Minibinder design against an allene oxide cyclase barrel-like protein

The target was an allene oxide cyclase barrel-like domain-containing protein from Streptosporangiaceae, possibly a single domain of it: MSVIAEIITFFTEEDDVKDLYGVFDIGVDEEELRGEPSPWAVIPPGPEERANGGPNAVMLQRSWEAASYVRYELWDGEPSADHSWGHAWIGEVYLSTGRISAMSMVPGFTHHHTVFDLGRRATTWRLRVQWKFLDNDREPLFPRYIYQVDLFTLQFWPPPS

The starting design was a 63-residue minibinder: KKEGGKYTKKEKEAMREFEDLFYEVMAEFRELLEKAKEEDKKDLLDEIAKVHKKHFDLFQELF

A model of the two together, with the target as the first chain:
């Protein structure tokens, strides 16, 4: 049985990550750590991809003109596949501090995004990125019908021992 | 020109054009990055990362 940690029960308009660029380990800069991998060596996904993960960053591809929302989940092992989601990416990501947050290309919104703390430093995680595009749909994470939304869920778990 | 994310249509079009050009450039760098990783060329990886961050910082400064 997997343990889940999550922050958001329902999204509101304020949770929209304007011009979503990716999810970054923010502790590297906050703690002025040196010798850690640069998140900027992780390249944005190509036009047919939705995500590209690497050390200290998970770059995401938003749909043009869509609002973007990011959900984080921490599991104690690999979660079961949910076929209602589009598979965007799976792989391993090294996180220097394990404190992550969404990064907007518009600077006025970056400081308002939720920080998710995975609870371990200097750890390589397994990550599944799932993606949905919602347009005139009912989605349980939202209190009402939503239009033109990219919804990303990032599922983290430790690799097998 | 940071107005809490409320940009005019013209400004959004300029942002899109700038972003599109960046992705085209980064697609070419992607191949170079993979080669640099395989050949353990740390200096090249660092330079590409600097270009990536500089582009992002410039975008935020302009928009």
């Amino acid at each position: 049985m997997s343990v889940i940690a999550e922050i958001i029960t329902f999204f509101t308009e304020e949770d929209d990550v304007k011009d979503l660029y990716g999810v970054f380990d923010i502790g590297v800069d906050e703690e002025e750590l040196r010798g850690e991998p640069s998140p900027w060596a992780v390249i944005p996904p190509g036009p047919e991809e939705r995500a590209n993960g690497g050390p200290n960053a998970v770059m995401l591809q938003r749909s043009w003109e869509a609002a973007s929302y990011v959900r984080y989940e921490l599991w104690d092992g690999e979660p079961s596949a949910d076929h209602s989601w589009g598979h965007a990416w799976i792989g391993e990501v090294y996180l220097s501090t394990g404190r992550i947050s969404a990064m907007s290309m518009v600077p006025g919104f970056t400081h308002h995004h939720t920080v998710f703390d995975l609870g371990r430093r200097a750890t390589t995680w397994r990550l599944r990125v799932q993606w949905k595009f919602l347009d005139n749909d009912r989605e349980p994470l939202f209190p009402r019908y939503i239009y033109q939304v990219d919804l990303f869920t990032l599922q983290f778990w430790p690799p097998p021992s | 020109k940071k107005e809490g994310g409320k940009y005019t249509k013209k400004e959004k079009e300029a942002m899109r054009e700038f972003e599109d050009l960046f992705y085209e450039v980064m697609a070419e760098f992607r191949e170079l990055l993979e080669k640099a990783k395989e050949e353990d060329k740390k200096d090249l990886l660092d330079e590409i990362a600097k270009v990536h961050k500089k582009h992002f910082d410039l975008f935020q400064e302009l928009f």

The site offered aromatic and aliphatic surface at target Y21, W40, A41, I43, P44, M103, M105 and P107, with R62 and W64 alongside. The binder met it with two helices. On helix 1, R16 lay against target W64, E19 formed a salt bridge with target R62, and Y23, R30 and L33 covered the target's I43 and P44. Helix 2 ran from A49, on target W40 and A41, through H52, K53, F56 and F59 to Q60, beside target S104 to P107.

Every structure and effect described here was computed, not measured. Each round altered the binder and was compared with the working design, the best up to that point.

Round 1. With A49→N and Q60→F, predicted binding worsened sharply, and the pair was dropped. A49 had rested on target W40 and A41, while Q60 had hydrogen-bonded to the backbone of target S104. Asparagine may have crowded the first spot, and phenylalanine cannot make that bond. The variant could not be placed reliably, however, and neither mutation could be singled out.

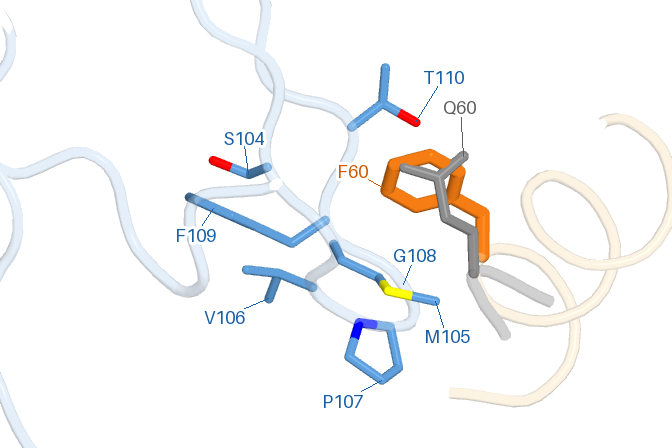
Q60→F near target S104, M105 and P107, with the old side chain in gray, the new one in orange and the target in blue. These views use one predicted model apiece and draw its polar contacts as dashes; some don't hold up in repeat predictions, and the text doesn't count them.

Round 2. Carrying L33→F, the binder was predicted to bind better than the working design. Leucine on helix 1 had touched only target I43, whereas the ring also reached A41. The broader nonpolar cover probably explained the gain, which came even though binder H52 lost its hydrogen bond to the target's V42 backbone. F33 was carried forward.

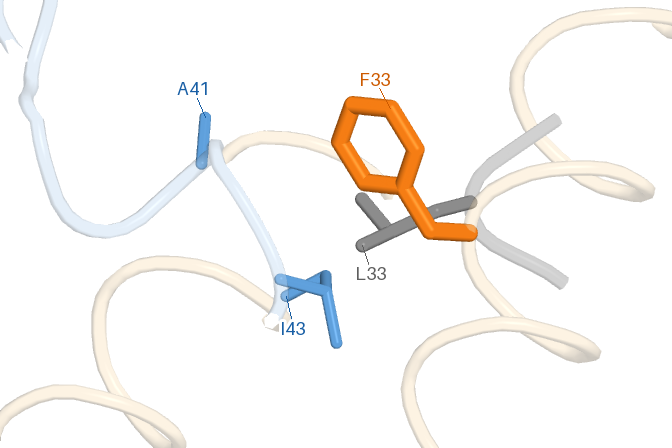
L33→F beside target A41 and I43.

Round 3. The expected effect of K53→I with Q60→L on affinity was strongly detrimental, and neither was kept. K53 had lain along target W40, and Q60 had bonded to the target backbone at S104 and M105. Leucine has no polar group for those bonds, and branched isoleucine may follow an indole less well than flexible lysine. With no trustworthy model of the complex, both ideas stayed conjectural.

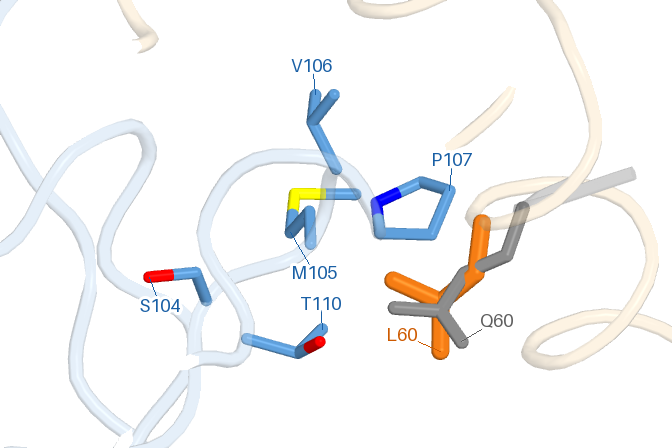
Q60→L near target S104, M105 and P107, with the variant laid onto the earlier design's pose.

Round 4. Under E3→H and H52→N, computed binding suffered badly, so both were discarded. E3, in the N-terminal loop, had only grazed target G108. H52, on helix 2, had hydrogen-bonded to target Y21 and the W40 backbone while fitting against W40 and I43. That made H52→N the likelier cause, since asparagine keeps polarity but gives up the ring, though no dependable pose emerged to confirm it.

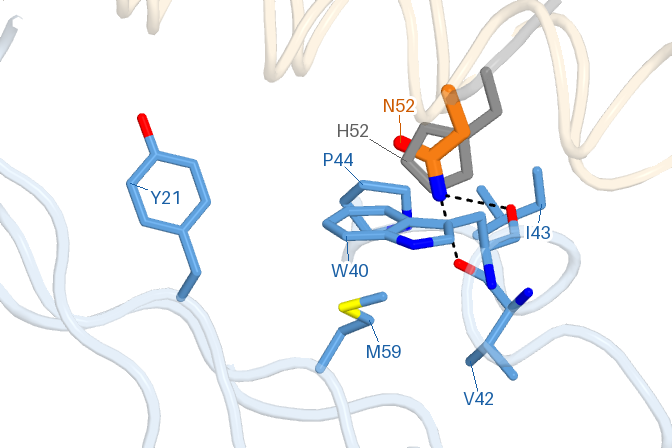
H52→N among target Y21, W40, V42 and I43.

Round 5. When E3→L and F56→Y were introduced, the predicted verdict was impairment, and the working design stood. L3 made no lasting contact. Y56 kept phenylalanine's contacts with target Y21, W40, M103 and M105 and added a hydrogen bond to the S104 backbone, but binder E19, Y23 and Q60 all came off target M105. Accommodating the hydroxyl may have cost more in surrounding packing than the bond repaid.

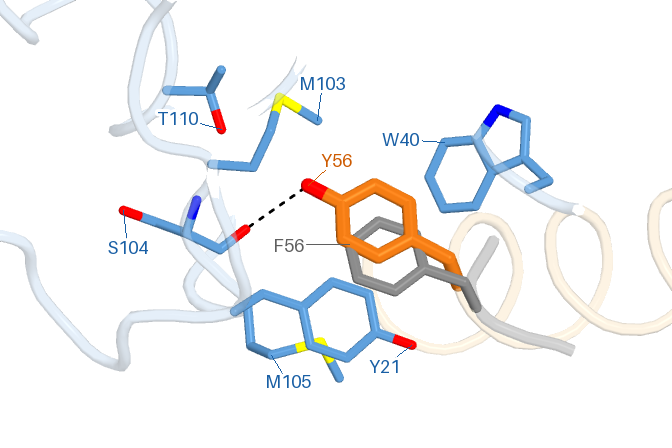
F56→Y among target Y21, W40, M103, S104 and M105.

Round 6. Next came I48→V with Q60→I, which diminished modelled binding and were set aside. V48 gave up a marginal contact with target I43. I60 leaned on target M105 and V106 but lost P107 and the backbone hydrogen bonds. Binder E19 also left target M105, while H52 regained its bond to target V42. Nonpolar contact seemed a poor substitute for glutamine's amide, although the shorter residue at 48 may have contributed.

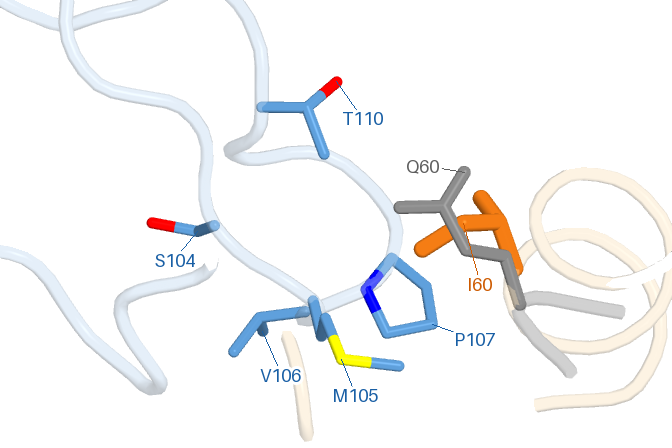
Q60→I beside target S104, M105, V106 and P107.

Round 7. With H52→F alone, predicted binding fell steeply, and histidine stayed. The variant had no credible placement on the target. Phenylalanine keeps a ring but lacks the nitrogens that had bonded to target Y21 and the W40 backbone. Read with round 4, this suggested that the position needed both a compact ring and hydrogen bonding.

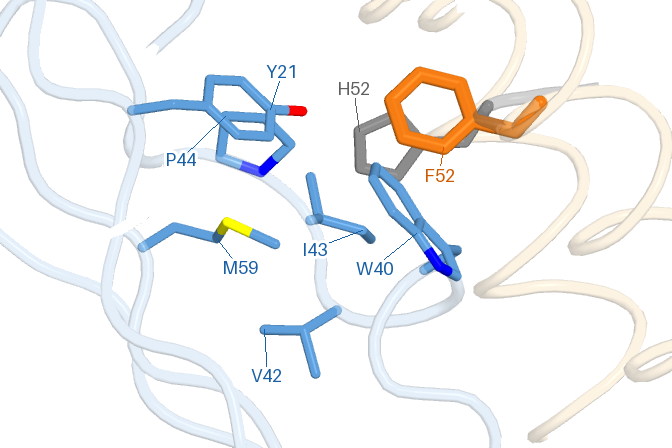
H52→F among target Y21, W40, V42 and I43.

Round 8. Carrying K1→H and G4→H, the binder was expected to outperform the working design, and both were adopted. G4 had brushed target G108, but neither histidine in this N-terminal loop held a consistent contact. The contacts did not explain the gain, and the credit could not be divided.

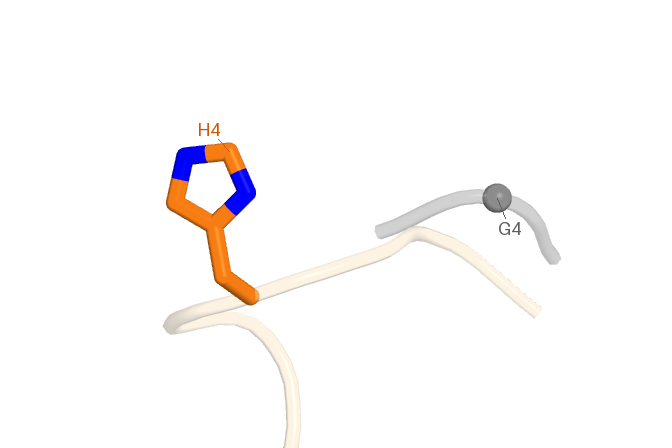
G4→H, with the old binder laid onto the new pose and no target residue near enough to be drawn.

Round 9. The computed effect of R16→K with F56→H was heavily detrimental, and the pair was rejected. K16 stayed on target W64 but lost arginine's salt bridge to target E65. H56 kept target Y21 and W40 and bonded to the S104 backbone, yet no longer reached M103 or M105. Binder Y23 also left target M105. A smaller, polar ring plausibly underfilled this hydrophobic patch, but the lost salt bridge was a competing explanation.

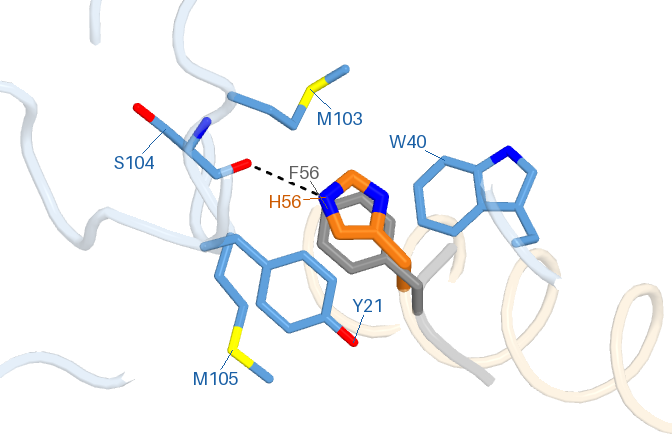
F56→H among target Y21, W40, M103, S104 and M105.

Round 10. Under F22→M and F56→H, predicted binding suffered greatly, and neither went forward. F22, on helix 1, had covered target Y21 and M105, and methionine kept only Y21. H56 held target W40 and M105 but lost Y21 and M103. Binder R30 also lost its bond to the target's P44 backbone. Removing both phenyl rings probably thinned the packing over a surface they had shared.

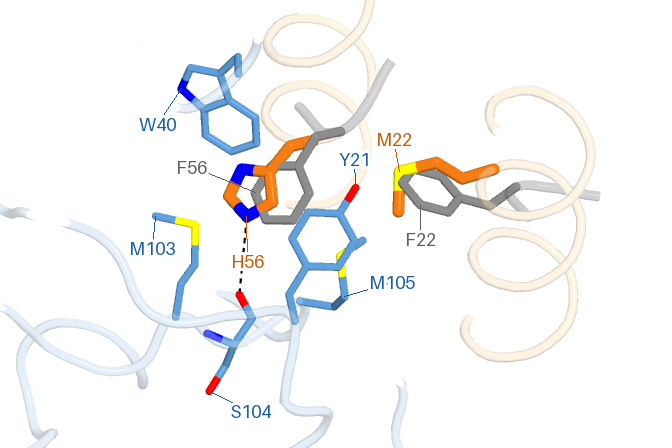
F56→H and F22→M near target Y21, W40, M103 and M105.

Round 11. When F29→L and F59→Y were introduced, the modelled verdict was improvement, and both joined the working design. L29, on helix 1, gave up a faint contact with target I43. Y59, on helix 2, sat on target M105 as phenylalanine had, with no new hydrogen bond to the target. Nothing in these contacts accounted for the gain or tied it to one mutation.

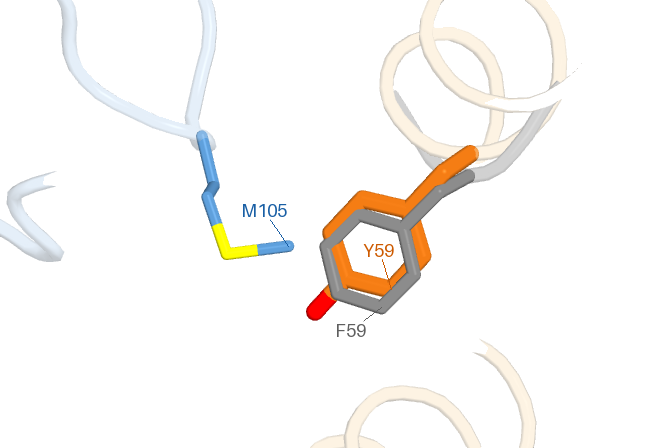
F59→Y against target M105.

Round 12. F22→M and F56→H were examined on the updated design, where they greatly diminished predicted binding and were dropped. M22 had no stable contact, and H56 retained only target W40 and M105. The binder shifted, bringing its M15 and Y59 onto target P107, while Q60 lost its backbone hydrogen bonds. The new peripheral contacts apparently could not replace the central ones.

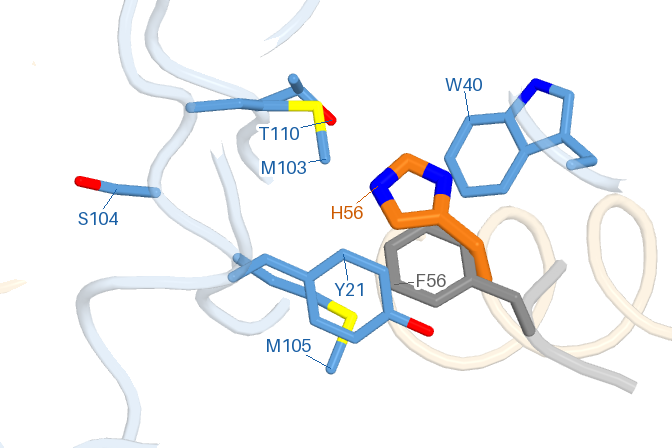
F56→H near target Y21, W40, M103 and M105.

Round 13. With E3→K and F56→H, expected binding worsened severely, leaving the working design unchanged. Position 3 was clear of the target with either charge, which pointed toward H56 and its loss of target Y21 and M103. The binder moved, and its R30 traded backbone bonds to target P44 and P45 for a salt bridge with target E49.

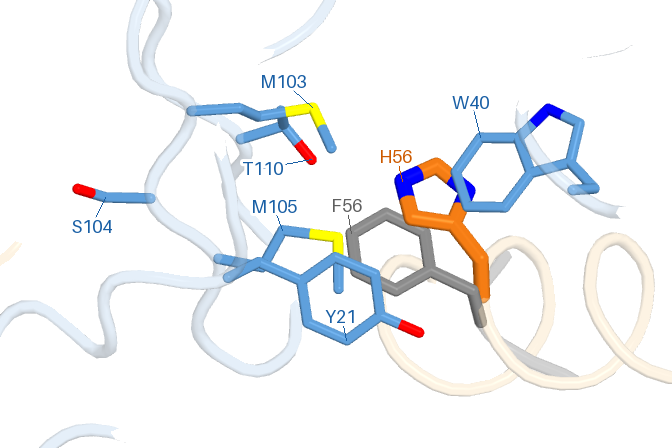
F56→H amid target Y21, W40, M103 and M105.

Round 14. Carrying R16→K and F56→H, the current binder was predicted to bind far worse than the working design, and both were rejected. As in round 9, K16 lost the salt bridge to target E65, and H56 kept target Y21 and W40 without either methionine. No other contacts changed, suggesting that these local losses were enough.

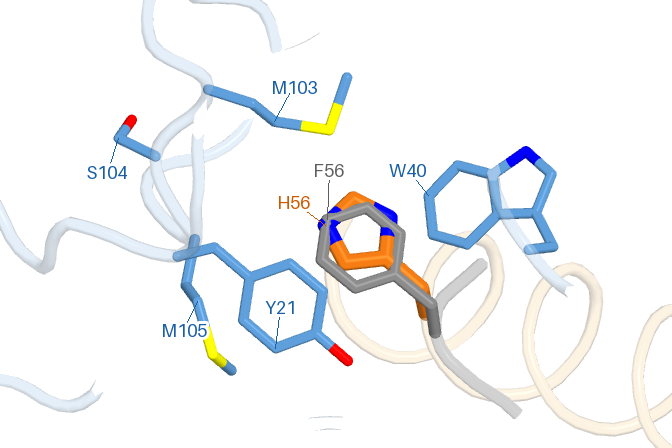
F56→H beside target Y21, W40, M103 and M105.

Round 15. Essentially no effect on affinity was expected from G5→K with R16→K, and the working design was retained. Loop position 5 stayed off the target. K16 kept its contact with target W64 and again lost the bridge to E65. Unless K5 compensated, that bridge mattered little, leaving F56→H as the probable cause in rounds 9 and 14.

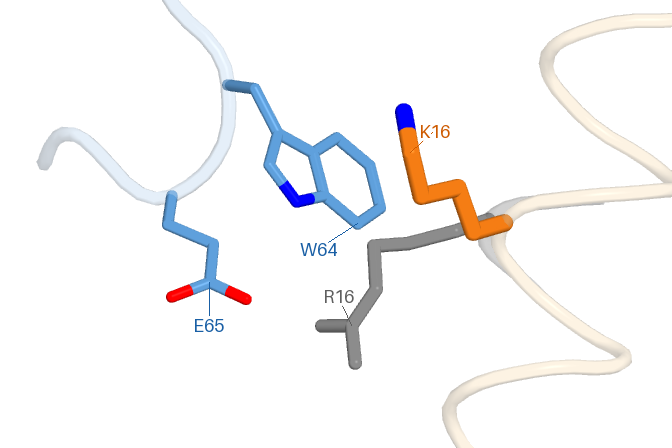
R16→K next to target W64 and E65.

Round 16. Under F56→H alone, computed binding suffered heavily, and phenylalanine stayed. H56 touched target W40 and M105 but lost Y21 and M103, and binder Y23 came off target M105. A new hydrogen bond from binder Q60 to target T110 did not make up the difference. This mutation was thus sufficient for a large predicted loss, probably because histidine never spanned the whole patch.

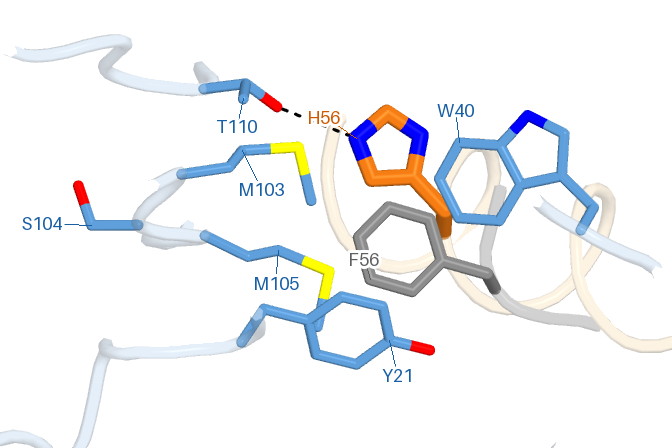
F56→H near target Y21, W40, M103, M105 and T110.

The best design overall came from round 11 and carried K1→H, G4→H, F29→L, L33→F and F59→Y. It was predicted to bind far better than the start, with a confidently modelled interface. In that model, binder H4 bonded to the target's P107 backbone and lay against target F109, contacts not seen consistently in round 8.

Its sequence was: HKEHGKYTKKEKEAMREFEDLFYEVMAELRELFEKAKEEDKKDLLDEIAKVHKKHFDLYQELF

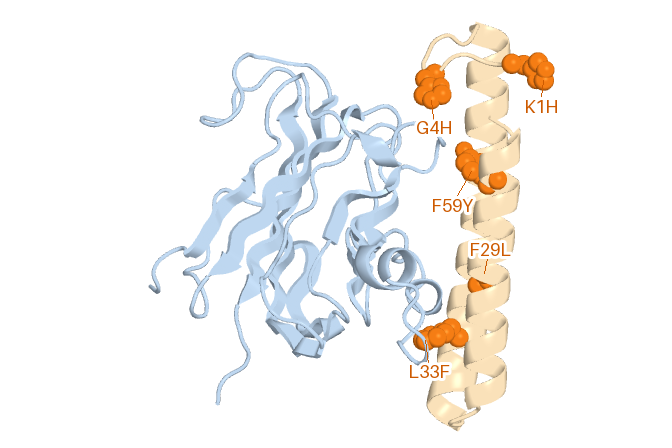
The final complex, with the target in pale blue, the binder in pale orange and the side chains that differ from the start as orange spheres.

For this target, the predictions favored a hydrophobic center with well-placed hydrogen bonds around it. The clearest preferences in the binder were phenylalanine at 56, spanning target Y21, W40, M103 and M105; histidine at 52, bonding to target Y21 and the W40 backbone; and phenylalanine over leucine at 33, covering target A41 and I43. Glutamine at 60, bonding to the target's S104 and M105 backbone, also appeared preferred, though it was only replaced alongside other mutations. Binder F22, Y23 and Y59 supplied further aromatic cover for target M105, while position 16 seemed to accept arginine or lysine against target W64. The predictions argued against histidine at 56 and phenylalanine at 52 and, less directly, against tyrosine at 56, asparagine at 52 and nonpolar side chains at 60.